An isoleucine on a β-strand, a branched hydrocarbon close to a lysine and a glutamine, is the landmark of this site. It belongs to a bacterial Activator of Hsp90 ATPase homologue 1/2-like C-terminal domain-containing protein, the target of an 89-residue minibinder. All structures and outcomes described here are predicted, and none comes from experiment.

Target sequence: MTTIHHQVPIHAPVENVYEAISTAQGIGTWWDKQIAVKTDLGLVLVHNPGPEHGAVKMRVVERVPNTRVEWECISQHPRSSPASAWTGTRFMFDLTEADGNLERGRDTILDFRQTGYDEKSEFFESNRAAWGEVLGNLKRVVESNRSQGSAK

Starting binder: DEMEALLDELEKLINKLQEYLEELEEEGEEYEFFYNEFADKFDDIYDEIQDASEEAFESDEELTEEQMEEYIQKLEDLLEEIIEARENR

The binder's first helix runs past target Val37, Lys57, Asn48 and Pro51. Its second crosses the landmark, Ile35, and target Lys33 and Gln25. This binder is the initial working design.

## Mutant 1: positions 4, 19 and 57

The variant with glutamine in place of Glu4, methionine in place of Glu19 and lysine in place of Phe57 is predicted to bind worse, and is set aside. In the first helix, Glu4 has no lasting contact and Glu19 rests on target Pro51; in the second, Phe57 lies against target Leu43 and Arg63. A lysine might be repelled by that arginine, but the mutant cannot be placed reliably, so the cause stays open.

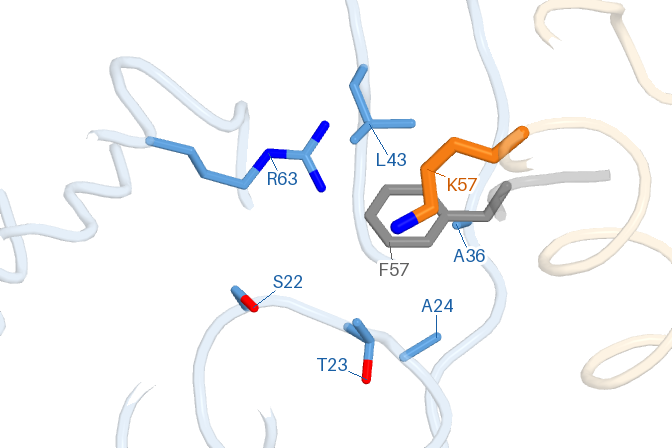
Lysine in place of binder Phe57 near target Leu43 and Arg63, with the old side chain gray, the new one orange and target residues blue. In every panel, a dashed line is a polar contact in that particular model; the text counts only contacts that most of the models share.

## Mutant 2: positions 4 and 54

With methionine in place of Glu4 and phenylalanine in place of Glu54, the mutant performs better in prediction and becomes the working design. Met4 reaches target Thr39 and Leu41, while neighbouring Met3 and Leu7 gain contacts with target Val37 and Val46, respectively. In the second helix, Phe54 leans on target Gln25, giving up the glutamate's hydrogen bond to that backbone and its contact with target Ala24. Added nonpolar burial is a plausible gain from either edit.

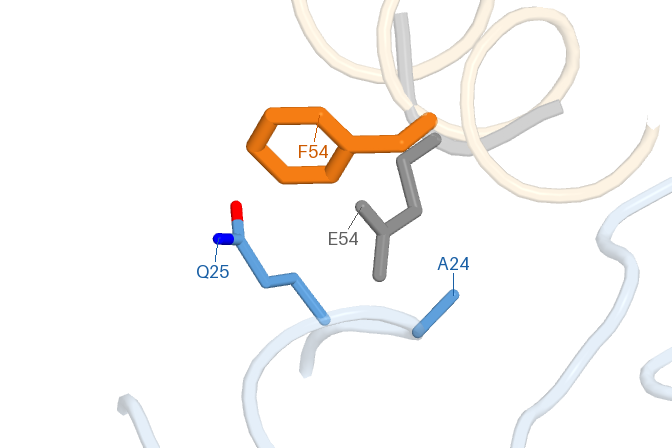
Phenylalanine in place of binder Glu54, beside target Ala24 and Gln25.

## Mutant 3: positions 29 and 50

With glycine in place of Glu29 and arginine in place of Gln50, the modelled association seems to improve, and both edits are kept. Loop position 29 has no steady hold on the target either way. In the second helix, Gln50 touches target Lys33, and arginine extends the contact to target Gln34. Its broader reach may offset the nearby like charge, though the glycine could also contribute.

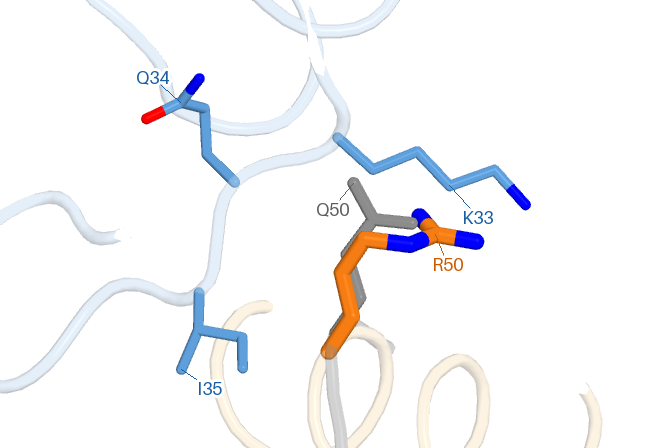
Arginine in place of binder Gln50, with target Lys33, Gln34 and Ile35.

## Mutant 4: position 50

With lysine in place of Arg50, the binder is expected to bind much less tightly, so arginine stays. Lysine retains target Lys33 but loses Gln34. Farther away, binder Gln18 releases target Gly50 and the Asn48 backbone, and binder Tyr46 no longer nestles against Asn48. Since the charge is unchanged, arginine's flat, broad end probably matters more than its sign.

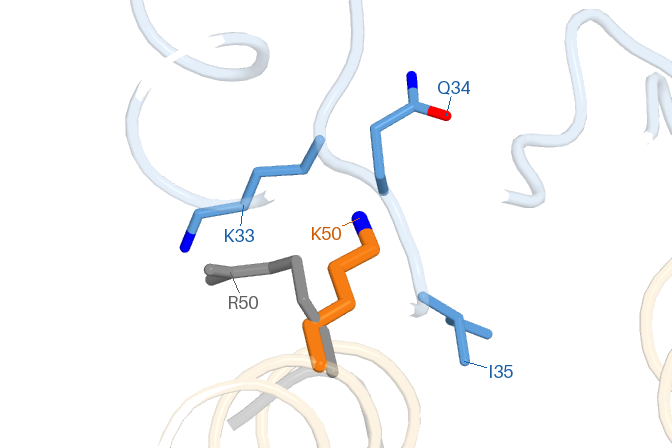
Lysine in place of binder Arg50, with target Lys33, Gln34 and Ile35.

## Mutant 5: position 50

Tyrosine in place of Arg50 makes a stronger predicted binder, which becomes the working design. The ring covers target Lys33 and Gln34, as arginine does. It likely succeeds by offering a flat surface to their methylene groups without putting a positive charge beside the lysine.

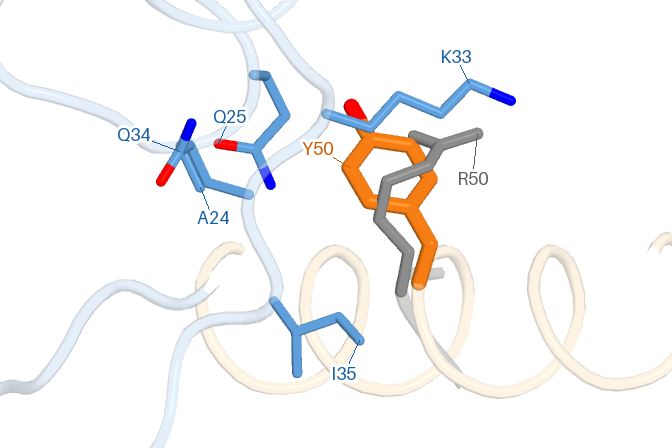
Tyrosine in place of binder Arg50, with target Lys33, Gln34 and Ile35.

## Mutant 6: positions 1, 49 and 57

The variant with serine in place of Asp1, valine in place of Ile49 and glutamate in place of Phe57 is computed to bind better, and is carried forward. At the binder's tip, serine hydrogen-bonds to target Asp40 without aspartate's like charge. In the second helix, Val49 preserves the contact with target Ile35. Phe57, by now against target Ala36 and Leu43, gives way to a glutamate that lies on target Thr23 and Ala24 and hydrogen-bonds to the Ala24 and Gln25 backbone. Backbone amides suit a carboxylate, but the gain cannot be assigned to one edit.

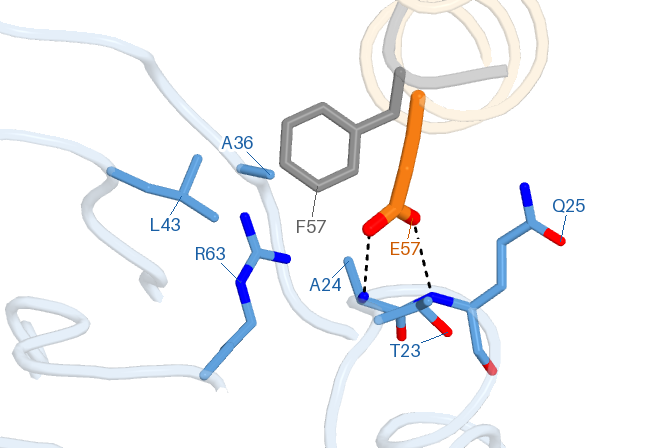
Glutamate in place of binder Phe57, among target Thr23, Ala24, Gln25, Ala36 and Leu43.

## Mutant 7: positions 11 and 19

With valine in place of Glu11 and arginine in place of Glu19, both in the first helix, predicted performance surpasses the working design, and both edits are adopted. Glu11 touches target Val46, Ala55 and Lys57 and hydrogen-bonds to Asn48; valine keeps only Lys57. Arg19 merely grazes target Pro51, where glutamate rests. Binder Ile14 and Tyr46 loosen their hold on target Asn48, but binder Leu7 gains target Lys57, and binder Asn15 meets target Gly54 and bonds to the Ala55 backbone. The smaller valine may let the helix settle differently.

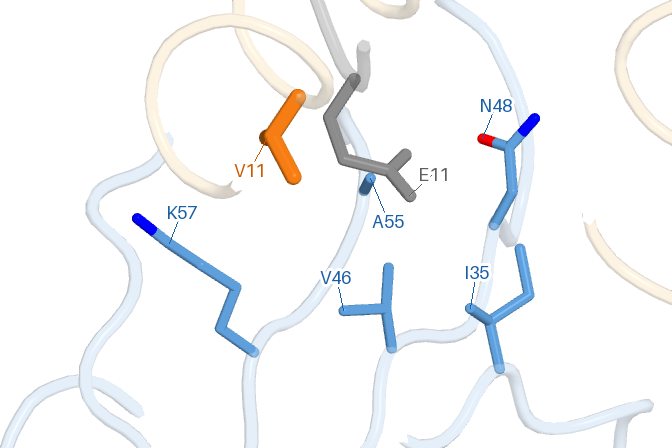
Valine in place of binder Glu11, near target Val46, Asn48, Ala55 and Lys57.

## Mutant 8: positions 14, 15 and 50

With valine in place of Ile14, glutamine in place of Asn15 and asparagine in place of Tyr50, the computed association seems to deteriorate sharply, and the mutant is dropped. First-helix position 14 is marginal either way, and Gln15 loses asparagine's bond to the target Ala55 backbone. Tyr50 now spans target Lys33, Gln34 and Ile35, whereas Asn50 rests only on Ile35 and bonds to the target backbone at Gln34 and Ala36. Those bonds apparently cannot repay the combined losses.

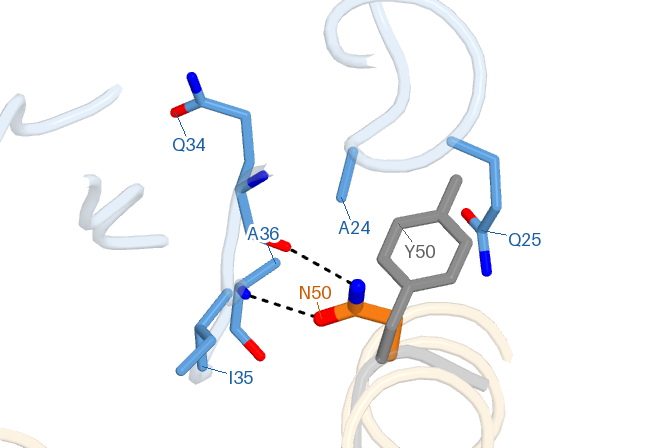
Asparagine in place of binder Tyr50 near target Gln34, Ile35 and Ala36, with the old binder laid onto the new pose.

## Mutant 9: positions 54 and 57

With arginine in place of both Phe54 and Glu57, the binder is expected to bind about as tightly, and the working design stands. Arg54 abandons target Gln25. Arg57 trades glutamate's backbone bonds for contact with target Ala36 and Leu43, while binder Tyr46 picks up target Lys33. This end of the second helix seems to allow alternative arrangements.

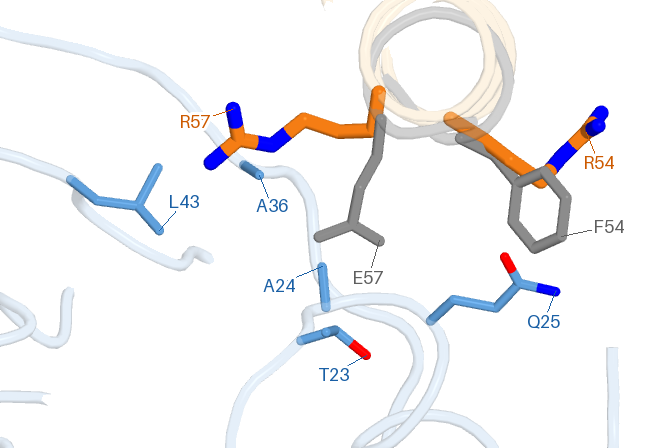
Arginines in place of binder Phe54 and Glu57, with target Ala24, Gln25, Ala36 and Leu43.

## Mutant 10: positions 54 and 63

Alanine in place of Phe54 with lysine in place of Leu63 makes a far weaker predicted binder, which is discarded. Alanine still touches target Gln25, but the hydrogen bond from the binder's backbone disappears. Loop position 63 only brushes the target strand around Ala36, before and after. Yet binder Leu7 loses target Lys57 and Tyr50 loses target Ile35, suggesting an indirect disturbance.

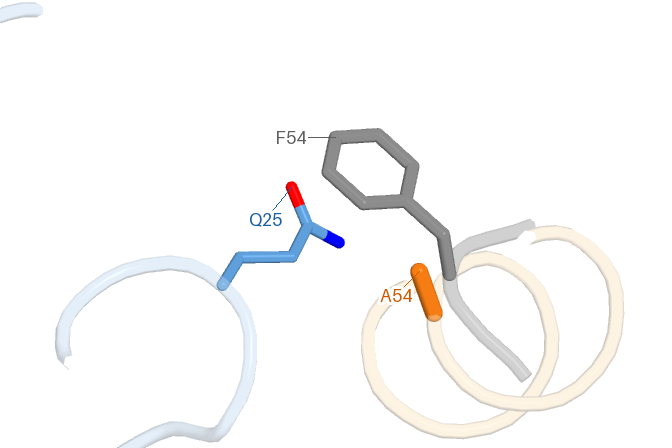
Alanine in place of binder Phe54, beside target Gln25.

## Mutant 11: positions 42, 50 and 54

The variant with leucine in place of Phe42, asparagine in place of Tyr50 and glutamate in place of Phe54, all in the second helix, binds worse in the model and is not kept. Position 42 loses a faint touch on target Asn48, and Glu54 leaves target Gln25. Asn50 again exchanges broad coverage for backbone bonds. The binder shifts, with Ile14 gaining target Ile35 while Ser1 and Met3 lose their seating on target Asp40 and Val37. Removing the rings may unsettle the whole fit.

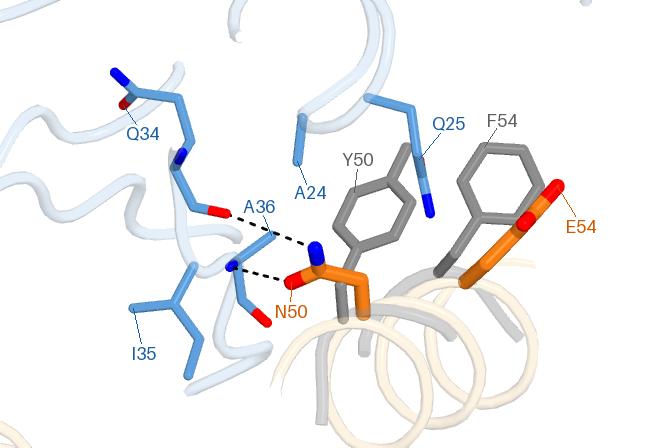
Asparagine in place of binder Tyr50 and glutamate in place of Phe54 near target Gln25, Gln34 and Ile35, with the old binder laid onto the new pose.

## Mutant 12: positions 7, 15 and 54

With asparagine in place of Leu7, arginine in place of Asn15 and histidine in place of Phe54, predicted performance falls far below the working design, which is retained. No dependable arrangement emerges, so the new contacts are unknown. Leu7 ordinarily sits among target Val37, Val44, Val46 and Lys57, a largely nonpolar patch ill suited to an amide. It is a likely culprit, although the hydrogen bonds at binder positions 15 and 54 are also at stake.

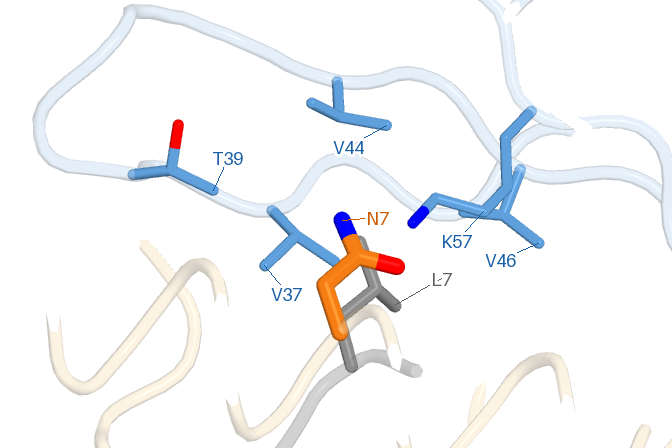
Asparagine in place of binder Leu7, with target Val37, Val44, Val46 and Lys57.

## Mutant 13: positions 54 and 63

With tyrosine in place of Phe54 and alanine in place of Leu63, the modelled association seems to weaken, and neither edit is kept. Tyrosine stays on target Gln25 without the backbone bond, and Ala63 withdraws from the target. Binder Met68 reaches target Val37, but Leu7 again loses target Lys57. Leu63 may help support the binder's shape.

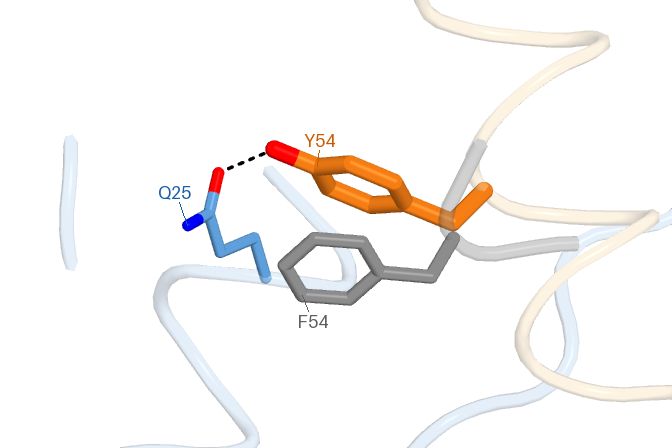
Tyrosine in place of binder Phe54, beside target Gln25.

## Mutant 14: positions 1 and 22

With aspartate in place of Ser1 and glutamine in place of Glu22, binding is expected to be about as tight, and the working design is unchanged. Asp1 touches target Thr39 and bonds to the Asp40 backbone, but restores the like charge beside Asp40. In the first helix, Gln22 keeps target Pro51 while removing a like charge near target Glu52. The effects may cancel, or both may be small.

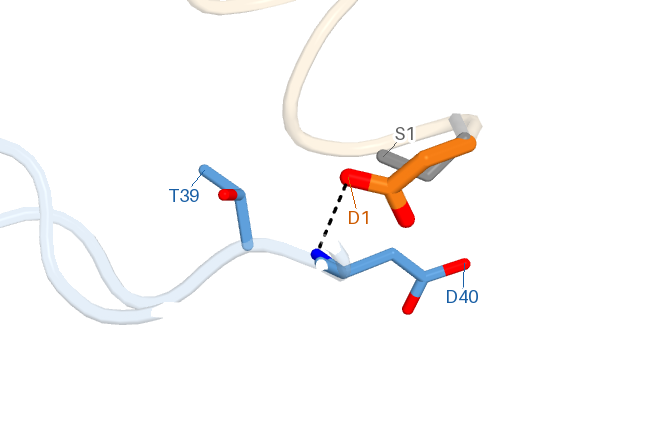
Aspartate in place of binder Ser1, beside target Thr39 and Asp40.

## Mutant 15: positions 50 and 63

Asparagine in place of Tyr50 with valine in place of Leu63 gives a weaker predicted binder, and is set aside. Asn50 reaches only target Lys33, losing Gln34 and Ile35, and Val63 just skims target Ala36. Binder Leu7 parts from target Lys57, as with the other replacements of Leu63. Either smaller side chain could be responsible.

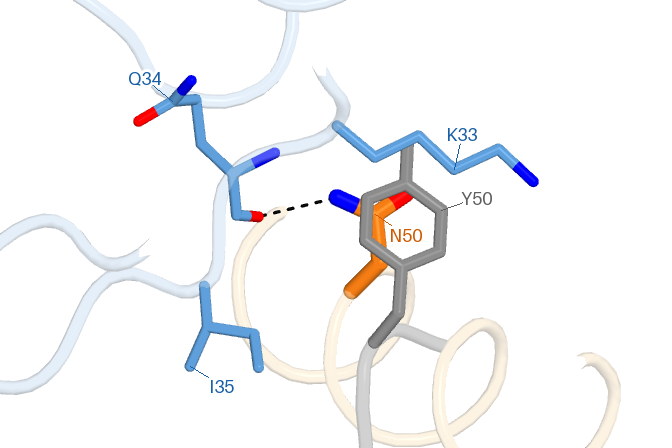
Asparagine in place of binder Tyr50, with target Lys33, Gln34 and Ile35.

## Mutant 16: positions 3 and 50

The variant with serine in place of Met3 and arginine in place of Tyr50 is predicted to bind far worse, and is dropped. In the first helix, serine exchanges methionine's contact with target Val37 and Thr39 for a bond to the Asp40 backbone. Arg50 touches only target Lys33, charge beside like charge. Arginine has already trailed tyrosine here, and the lost methionine may deepen the decline.

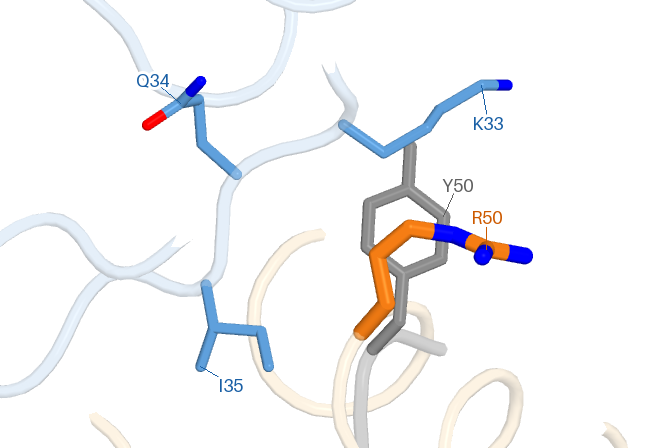
Arginine in place of binder Tyr50, with target Lys33, Gln34 and Ile35.

## What the target asks of a binder

The best design is mutant 7, predicted to bind far better than the start, with a confidently modelled interface.

Final binder: SEMMALLDELVKLINKLQRYLEELEEEGGEYEFFYNEFADKFDDIYDEVYDASFEAEESDEELTEEQMEEYIQKLEDLLEEIIEARENR

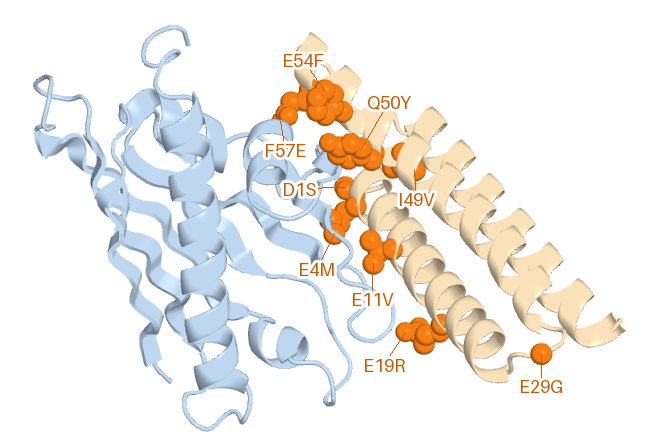
The final complex, with the target pale blue, the binder pale orange and side chains that differ from the start as orange spheres.

Along the first helix, the predictions favor nonpolar side chains at binder positions 3, 4 and 7, covering target Val37, Thr39, Leu41, Val44 and Val46. Binder Asp8 pairs with target Lys57 beside a compact Val11, while Asn15 and Gln18 hydrogen-bond to the target Ala55 backbone and Asn48.

Along the second helix, the clearest preference, supported by single edits, is tyrosine at position 50, spread over target Lys33, Gln34 and Ile35. Binder Tyr46, Val49 and Ser53 also gather around Ile35, while binder Asp47 and Glu62 form salt bridges with target Lys33 and Lys38. Phe54 and Glu57 suit the target surface around Gln25, though a pair of arginines is predicted to serve about as well.

The predictions disfavor lysine at binder position 50 and, compared with tyrosine, arginine. On the weaker evidence of combined edits, they also argue against asparagine there, small polar residues at positions 3 and 7, and replacing Leu63.